Engineer: A lysine stands on a strand of our target, a cupin type-2 domain-containing protein, amid glutamates and aromatic side chains. The binder facing it is a nanobody, numbered sequentially along its chain.

The target sequence: MVKNLFSAIPAKLEQEAFNSLLEHNAVKIERIVSEGHTSPESGWYDQDLHEWVLIIQGEGHLEFEDGRIEKMKAGDHLNIPARVKHKVCWTDPNQKTIWLAVFYQD

The starting nanobody: QVQLVETGGGLVQAGGSLRLSCATSGFDFIIKDMGWYRQAPGKERELVASIRFNGRTKYADSVKGRFTISRDNAKNTISLEMNSLKPDDTAVYYCNILSDIEDPEENWGQGTQVTVSS

Here is the predicted structure of the unmutated complex.
């Protein structure tokens, strides 16, 4: 069944929405929807899977432990290797930002 | 076959601590979100803490600041460190795989009893 990334998004989000689109042996594809949300202040994400992330719509900023900020807008994509610490430090509060994330192993 | 084996429960006095462990098998642990639930007699099972595959955690308000969930992808386990235990924490504790909307999978383990005496 064909599905659409712009569908089934609640009009009001109290926090980021995470939806699994595909789970298969060592691969996960996930839609993330933000609207002014950021990562919790406690700690960095430090995950065992590689993450390739694309912004379909909107704008979001990723902060890395070394102080680097990657500002991403629609069409931008980035691969975050496993165990590279990162967090979302800003998302546009004036629109829904839709991320597509692919998590994978070596 | 999905298997979930909870251990680490016991009897403890109020203010005490316990560490629960959940050994898992039969699924691809590294990509799964996991959670700890508890069920007190006569009550419905409730989500206590969750941990995403990437380490992001959430806690019920009643345990925030006292409980810590963690995961070990090399051992396919999750753990729950429970500090400052209260009599109201008395329940059978279960782990499970979580869906997108934090709904648990239907295959439950036997759980582990935690009893907190006043």
């Amino acid at each position: 069944m064909v599905k659409n990334l712009f569908s089934a998004i609640p009009a009001k989000l109290e926090q980021e929405a995470f939806n699994s689109l595909l789970e298969h042996n060592a691969v996960k594809i996930e839609r993330i929807v933000s609207e002014g949300h950021t990562s919790p202040e406690s700690g960095w994400y430090d995950q065992d899977l590689h993450e390739w992330v694309l912004i379909i719509q909107g704008e979001g900023h990723l902060e890395f432990e070394d102080g680097r900020i990657e500002k991403m807008k629609a069409g931008d994509h980035l691969n975050i290797p496993a165990r590279v610490k990162h967090k979302v430090c800003w998302t546009d509060p004036n629109q829904k930002t839709i991320w597509l994330a692919v998590f994978y192993q070596d | 076959q999905v298997q979930l084996v909870e251990t680490g429960g016991g009897l403890v006095q109020a203010g005490g601590s316990l560490r629960l462990s959940c050994a898992t098998s039969g699924f691809d642990f590294i990509i799964k979100d996991m959670g700890w639930y508890r069920q007190a007699p006569g009550k419905e099972r409730e989500l206590v803490a969750s941990i995403r595959f990437n380490g992001r955690t959430k806690y019920a308000d009643s345990v925030k600041g006292r409980f810590t969930i963690s995961r070990d992808n090399a051992k396919n386990t999750i753990s729950l460190e429970m500090n400052s235990l209260k009599p109201d924490d008395t329940a059978v504790y279960y782990c499970n795989i979580l869906s997108d909307i934090e709904d648990p999978e239907e295959n439950w383990g036997q759980g582990t009893q935690v009893t907190v005496s006043s």

Analyst: That lysine is the target's K28, near its E30 and F103. Every structure and change in binding we discuss is computed, and none is measured.

Engineer: What does F53->W do in the binder's CDR2?

Analyst: The mutant is predicted to bind more weakly. F53 rests against the target's K28, L49 and F103, whereas tryptophan yields no reliable pose. Its double ring may be too large for that space.

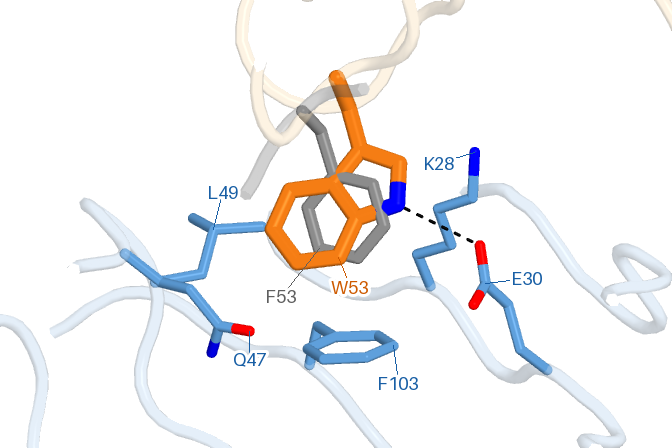
F53->W beside the target's K28, L49 and F103, with the old side chain gray, the new one orange and target residues blue. Throughout, dashed lines are the polar contacts of just the one model drawn; some don't hold up in repeat predictions, and the text doesn't count them.

Engineer: And D33->N, in CDR1?

Analyst: Predicted binding is about the same. Neutral asparagine gives up the salt bridge to the target's K28, but the binder's D100 forms one instead, which may compensate. We keep the starting sequence.

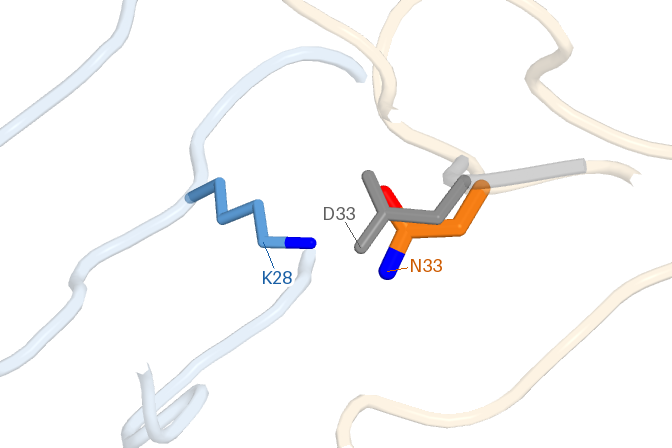
D33->N with the target's K28.

Engineer: What about N54->V, in CDR2?

Analyst: It is predicted to bind more tightly, and becomes the parent sequence. Asparagine lies against only the target's Q47, while valine also meets Y45 and F103. A compact, nonpolar side chain plausibly suits those aromatic rings. The gain comes even though the binder's D33 loses its salt bridge to the target's K28.

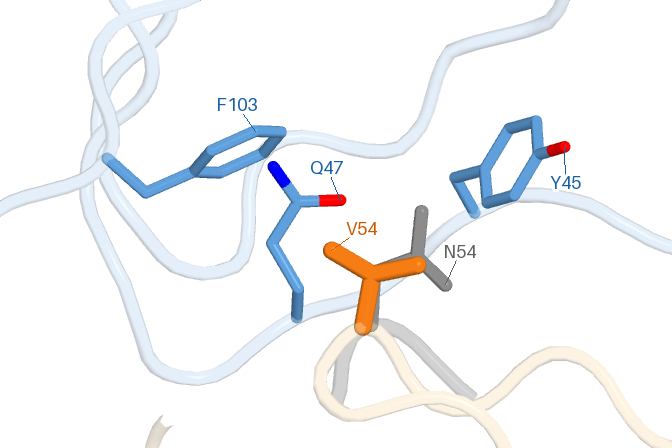
N54->V with the target's Y45, Q47 and F103.

Engineer: How does V54->Y + D100->G fare, with the second mutation in CDR3?

Analyst: This mutant is predicted to bind much more weakly, and has no dependable pose. Tyrosine could crowd the space valine fills, while glycine removes a side chain that touches the target's N19 and may loosen CDR3. I cannot separate their effects.

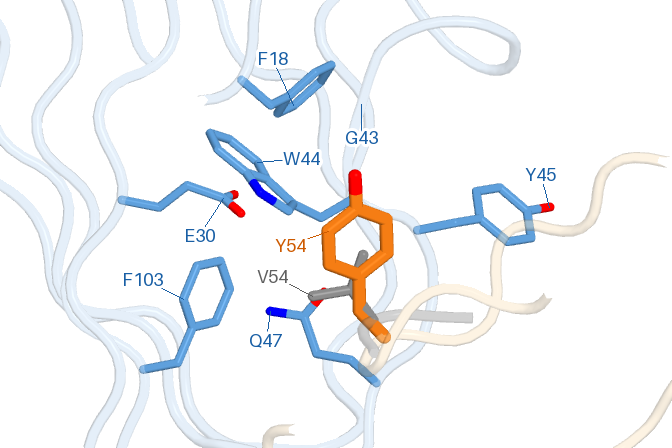
V54->Y with target residues including Y45, Q47 and F103.

Engineer: What happens with I31->M + F53->H, in CDR1 and CDR2?

Analyst: The pair is predicted to bind more tightly, giving us a new parent sequence. Like isoleucine, M31 touches the target's E23 and A26 and makes a backbone hydrogen bond to K28, but its longer, flexible chain also reaches V27, L49 and Q105. H53 stays against the target's K28 and F103, leaves L49, and hydrogen bonds to E30, which phenylalanine's ring cannot do. Meanwhile the binder's D28 loses its hydrogen bond to the target's A26 backbone. Either mutation, or both, could account for the gain.

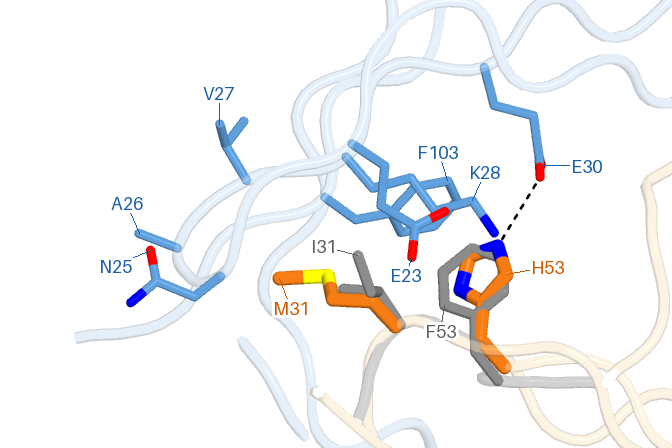
I31->M + F53->H with target residues including E23, A26, V27, K28, E30 and F103.

Engineer: Does K58->F, in CDR2, change anything?

Analyst: Predicted binding is essentially unchanged. Lysine only grazes the target's Q15, and phenylalanine finds no lasting partner, so the position seems peripheral. K58 stays.

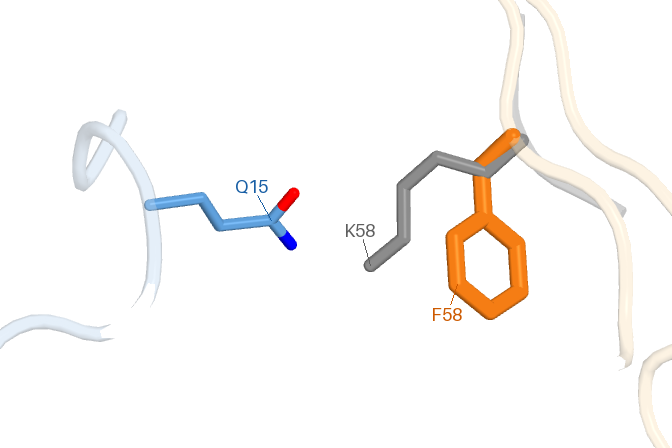
K58->F with the target's Q15.

Engineer: And R56->Y, in the same loop?

Analyst: That mutant is predicted to bind more weakly. Arginine forms a salt bridge with the target's E16 and lies against F18 and Y45. Tyrosine keeps Y45 and picks up P40, but loses the others. Its stiff ring may fit poorly here, though the contacts alone do not establish the cause.

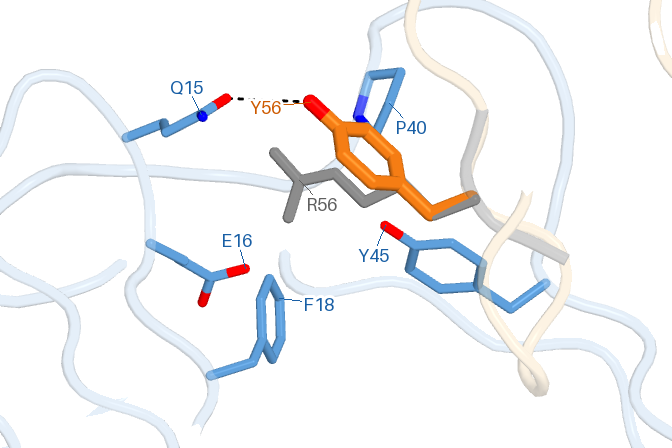
R56->Y with target residues including E16, F18, P40 and Y45.

Engineer: What does H53->M give?

Analyst: It is predicted to bind far more weakly. Methionine still touches the target's K28 and F103, but the hydrogen bond to E30 is gone. It also lacks the flat ring that histidine and phenylalanine share, so shape may matter alongside polarity.

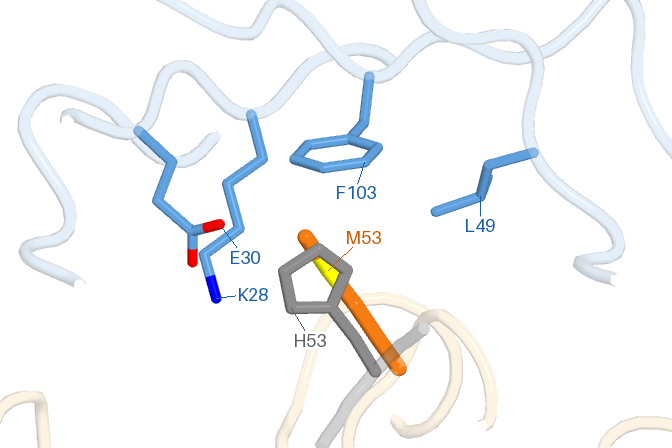
H53->M with the target's K28, E30, L49 and F103.

Engineer: How about V54->D?

Analyst: With aspartate, the nanobody is predicted to bind more weakly. Contact with the target's Y45 and F103 disappears, leaving just Q47, as with the original asparagine. This supports the idea that the aromatic patch prefers a nonpolar partner.

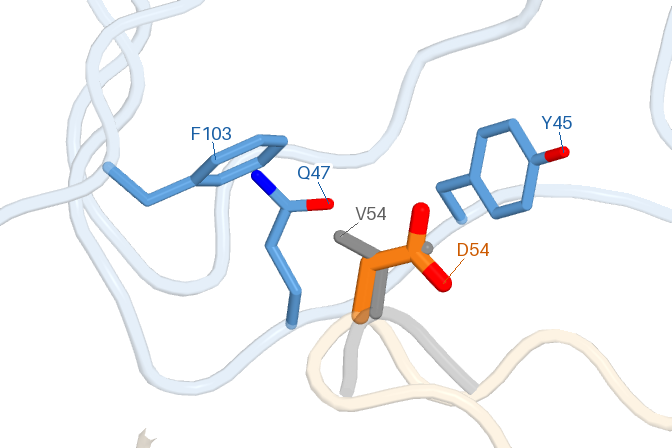
V54->D with the target's Y45, Q47 and F103.

Engineer: And V54->P + K58->R?

Analyst: Together they are predicted to bind much more weakly. The pose shifts, with P54 only skimming the target's W44, Y45 and D46, and R58 brushing Q15, E16 and F18. The binder's K32 also loses its salt bridge to the target's E23. Proline may distort CDR2, but neither mutation appears alone to settle that.

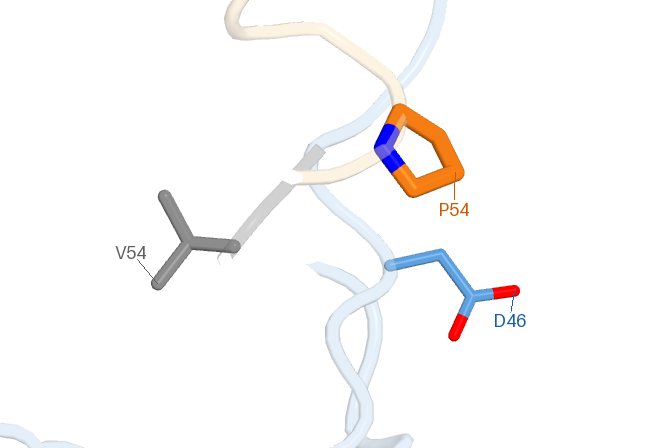
V54->P near the target's D46, with the old binder laid onto the new pose.

Engineer: What comes of K58->V?

Analyst: It is predicted to bind about as tightly as the parent sequence, which we retain. Valine, like lysine, hardly reaches the target's Q15, consistent with a position at the edge of the interface.

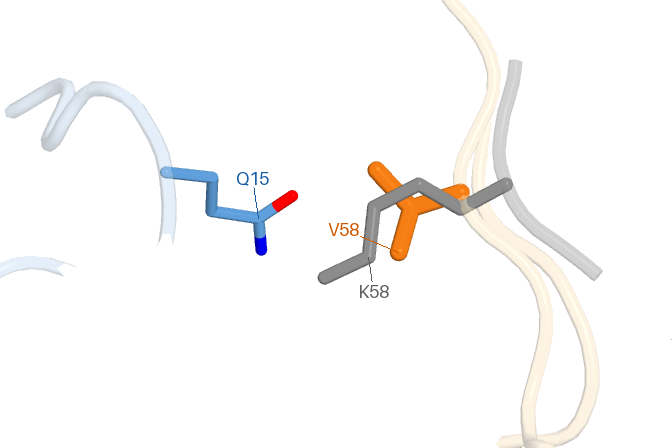
K58->V with the target's Q15.

Engineer: What about D33->S + R56->H?

Analyst: There is no clear change in predicted binding, so neither is carried forward. Serine drops an already faint contact with the target's K28, and histidine trades E16, F18 and Y45 for P40. Even the hydrogen bond from the binder's H53 to the target's E30 goes. The contacts do not explain this tolerance, and it cautions against blaming the H53->M result on that bond alone.

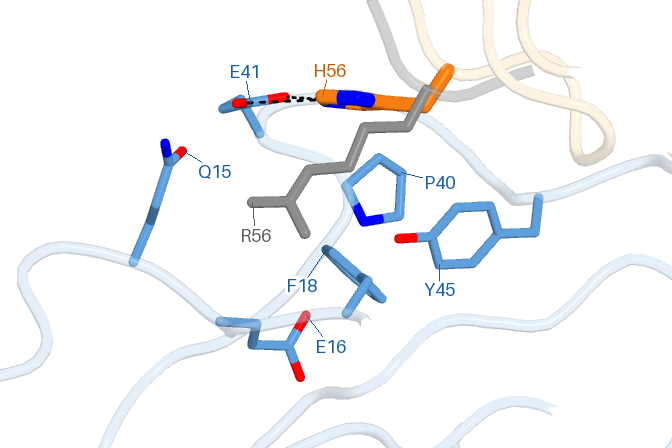
R56->H with target residues including E16, F18, P40 and Y45.

Engineer: How does D100->Y do?

Analyst: Predicted binding holds level. Aspartate touches the target's N19 and hydrogen bonds to the S20 backbone, while tyrosine lies against F18 and S20. New packing may offset the lost bond. D100 remains in the parent sequence.

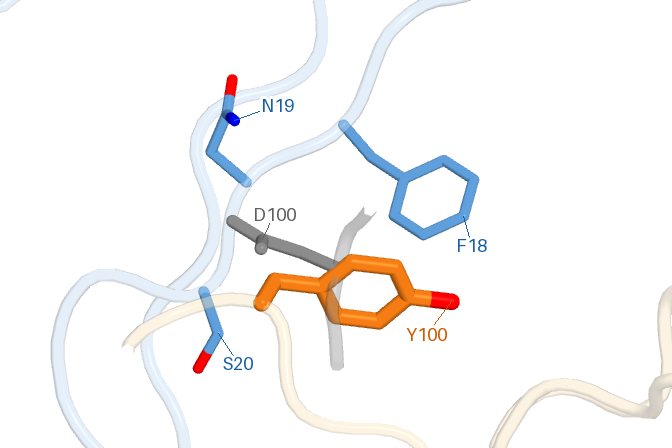
D100->Y with the target's F18, N19 and S20.

Engineer: And R56->G?

Analyst: The mutant is predicted to bind about as well as the parent sequence, so R56 stays. Glycine loses the salt bridge to the target's E16 and the contact with F18, and scarcely meets Y45. Arginine's contacts therefore look dispensable, and tyrosine's penalty more likely comes from something its ring introduces.

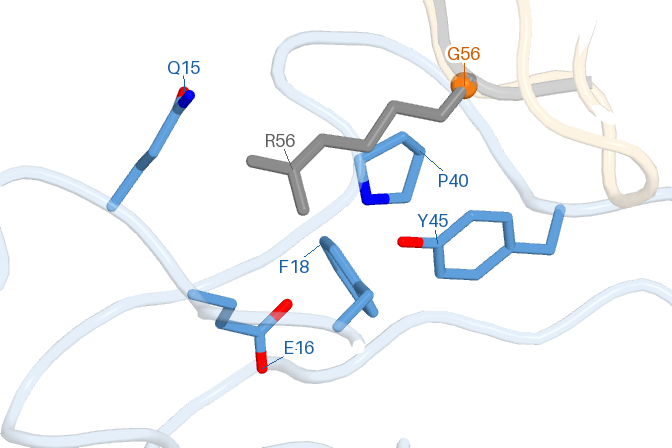
R56->G with target residues including E16, F18 and Y45.

Engineer: What does H53->Y do?

Analyst: It is predicted to bind far more weakly. Histidine's fit against the target's K28, E30 and F103 gives way to no trustworthy pose. Tyrosine can hydrogen bond too, but it is longer, and together with the tryptophan result this suggests limited room.

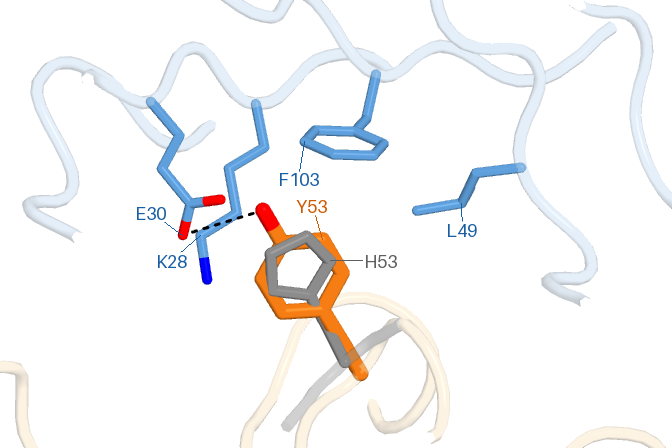
H53->Y with the target's K28, E30, L49 and F103.

Engineer: What about D28->P, in the binder's CDR1?

Analyst: This one is predicted to bind more tightly, and becomes the parent sequence. Both side chains rest on the target's N25, so the local contacts do not explain it. Proline may steady the loop, or removing a negative charge may help near an acidic surface. Elsewhere, the binder's R56 gains a salt bridge to the target's E41 and leaves F18, but that also happens with D100->Y, without benefit.

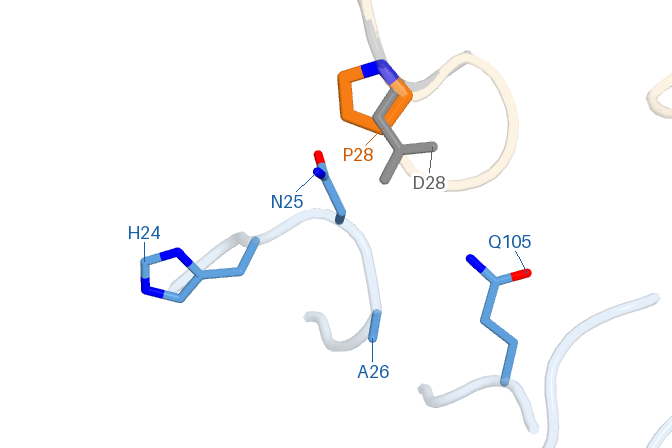
D28->P with the target's H24, N25, A26 and Q105.

Engineer: And R56->I + D100->E?

Analyst: Predicted binding stays about where it is, and the parent sequence stands. Isoleucine exchanges salt bridges with the target's E16 and E41 for contact with P40, keeping Y45. Glutamate hydrogen bonds to the target's N19 instead of the S20 backbone, and the binder's D33 regains its salt bridge to the target's K28. Gains and losses may cancel.

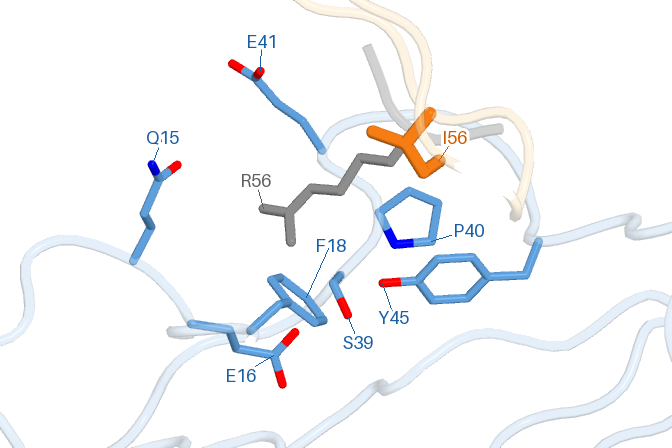
R56->I with target residues including E16, P40, E41 and Y45.

Engineer: Which design comes out best overall?

Analyst: The one carrying D28->P + I31->M + F53->H + N54->V. It is predicted to bind far more tightly than the starting nanobody, with a confidently modelled interface.

Its sequence: QVQLVETGGGLVQAGGSLRLSCATSGFPFIMKDMGWYRQAPGKERELVASIRHVGRTKYADSVKGRFTISRDNAKNTISLEMNSLKPDDTAVYYCNILSDIEDPEENWGQGTQVTVSS

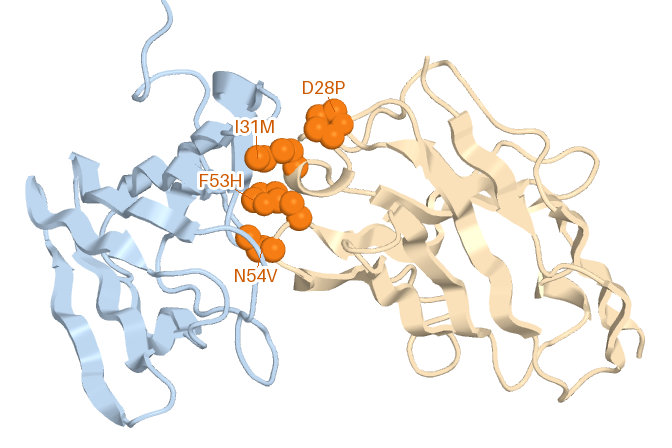
The final complex, with the target pale blue, the binder pale orange and side chains that differ from the start as orange spheres.

Engineer: So what does this target want from a binder?

Analyst: The predictions favor a close fit at binder positions 53 and 54. At 53 they favor a small ring, histidine in the best design, lying against the target's K28 and F103 and hydrogen bonding to E30. At 54 they favor compact, nonpolar valine against the target's Y45, Q47 and F103. In CDR1 they favor proline at 28 and a methionine at 31 that reaches the target's V27, L49 and Q105, although methionine's benefit is known only in combination with H53.

Around this core, the binder's K32 and R52 form salt bridges with the target's E23 and E30, its I30 touches the target's L49, and its framework N73 hydrogen bonds to the target's D48. None of these is mutated, so their importance is untested. Binder positions 33, 56, 58 and 100 each accept some substitutions without predicted gain.

The predictions argue against tryptophan, tyrosine or methionine at 53, aspartate or asparagine at 54, and tyrosine at 56. Tyrosine and proline at 54 and glycine at 100 are suspect too, though each appears only alongside another mutation.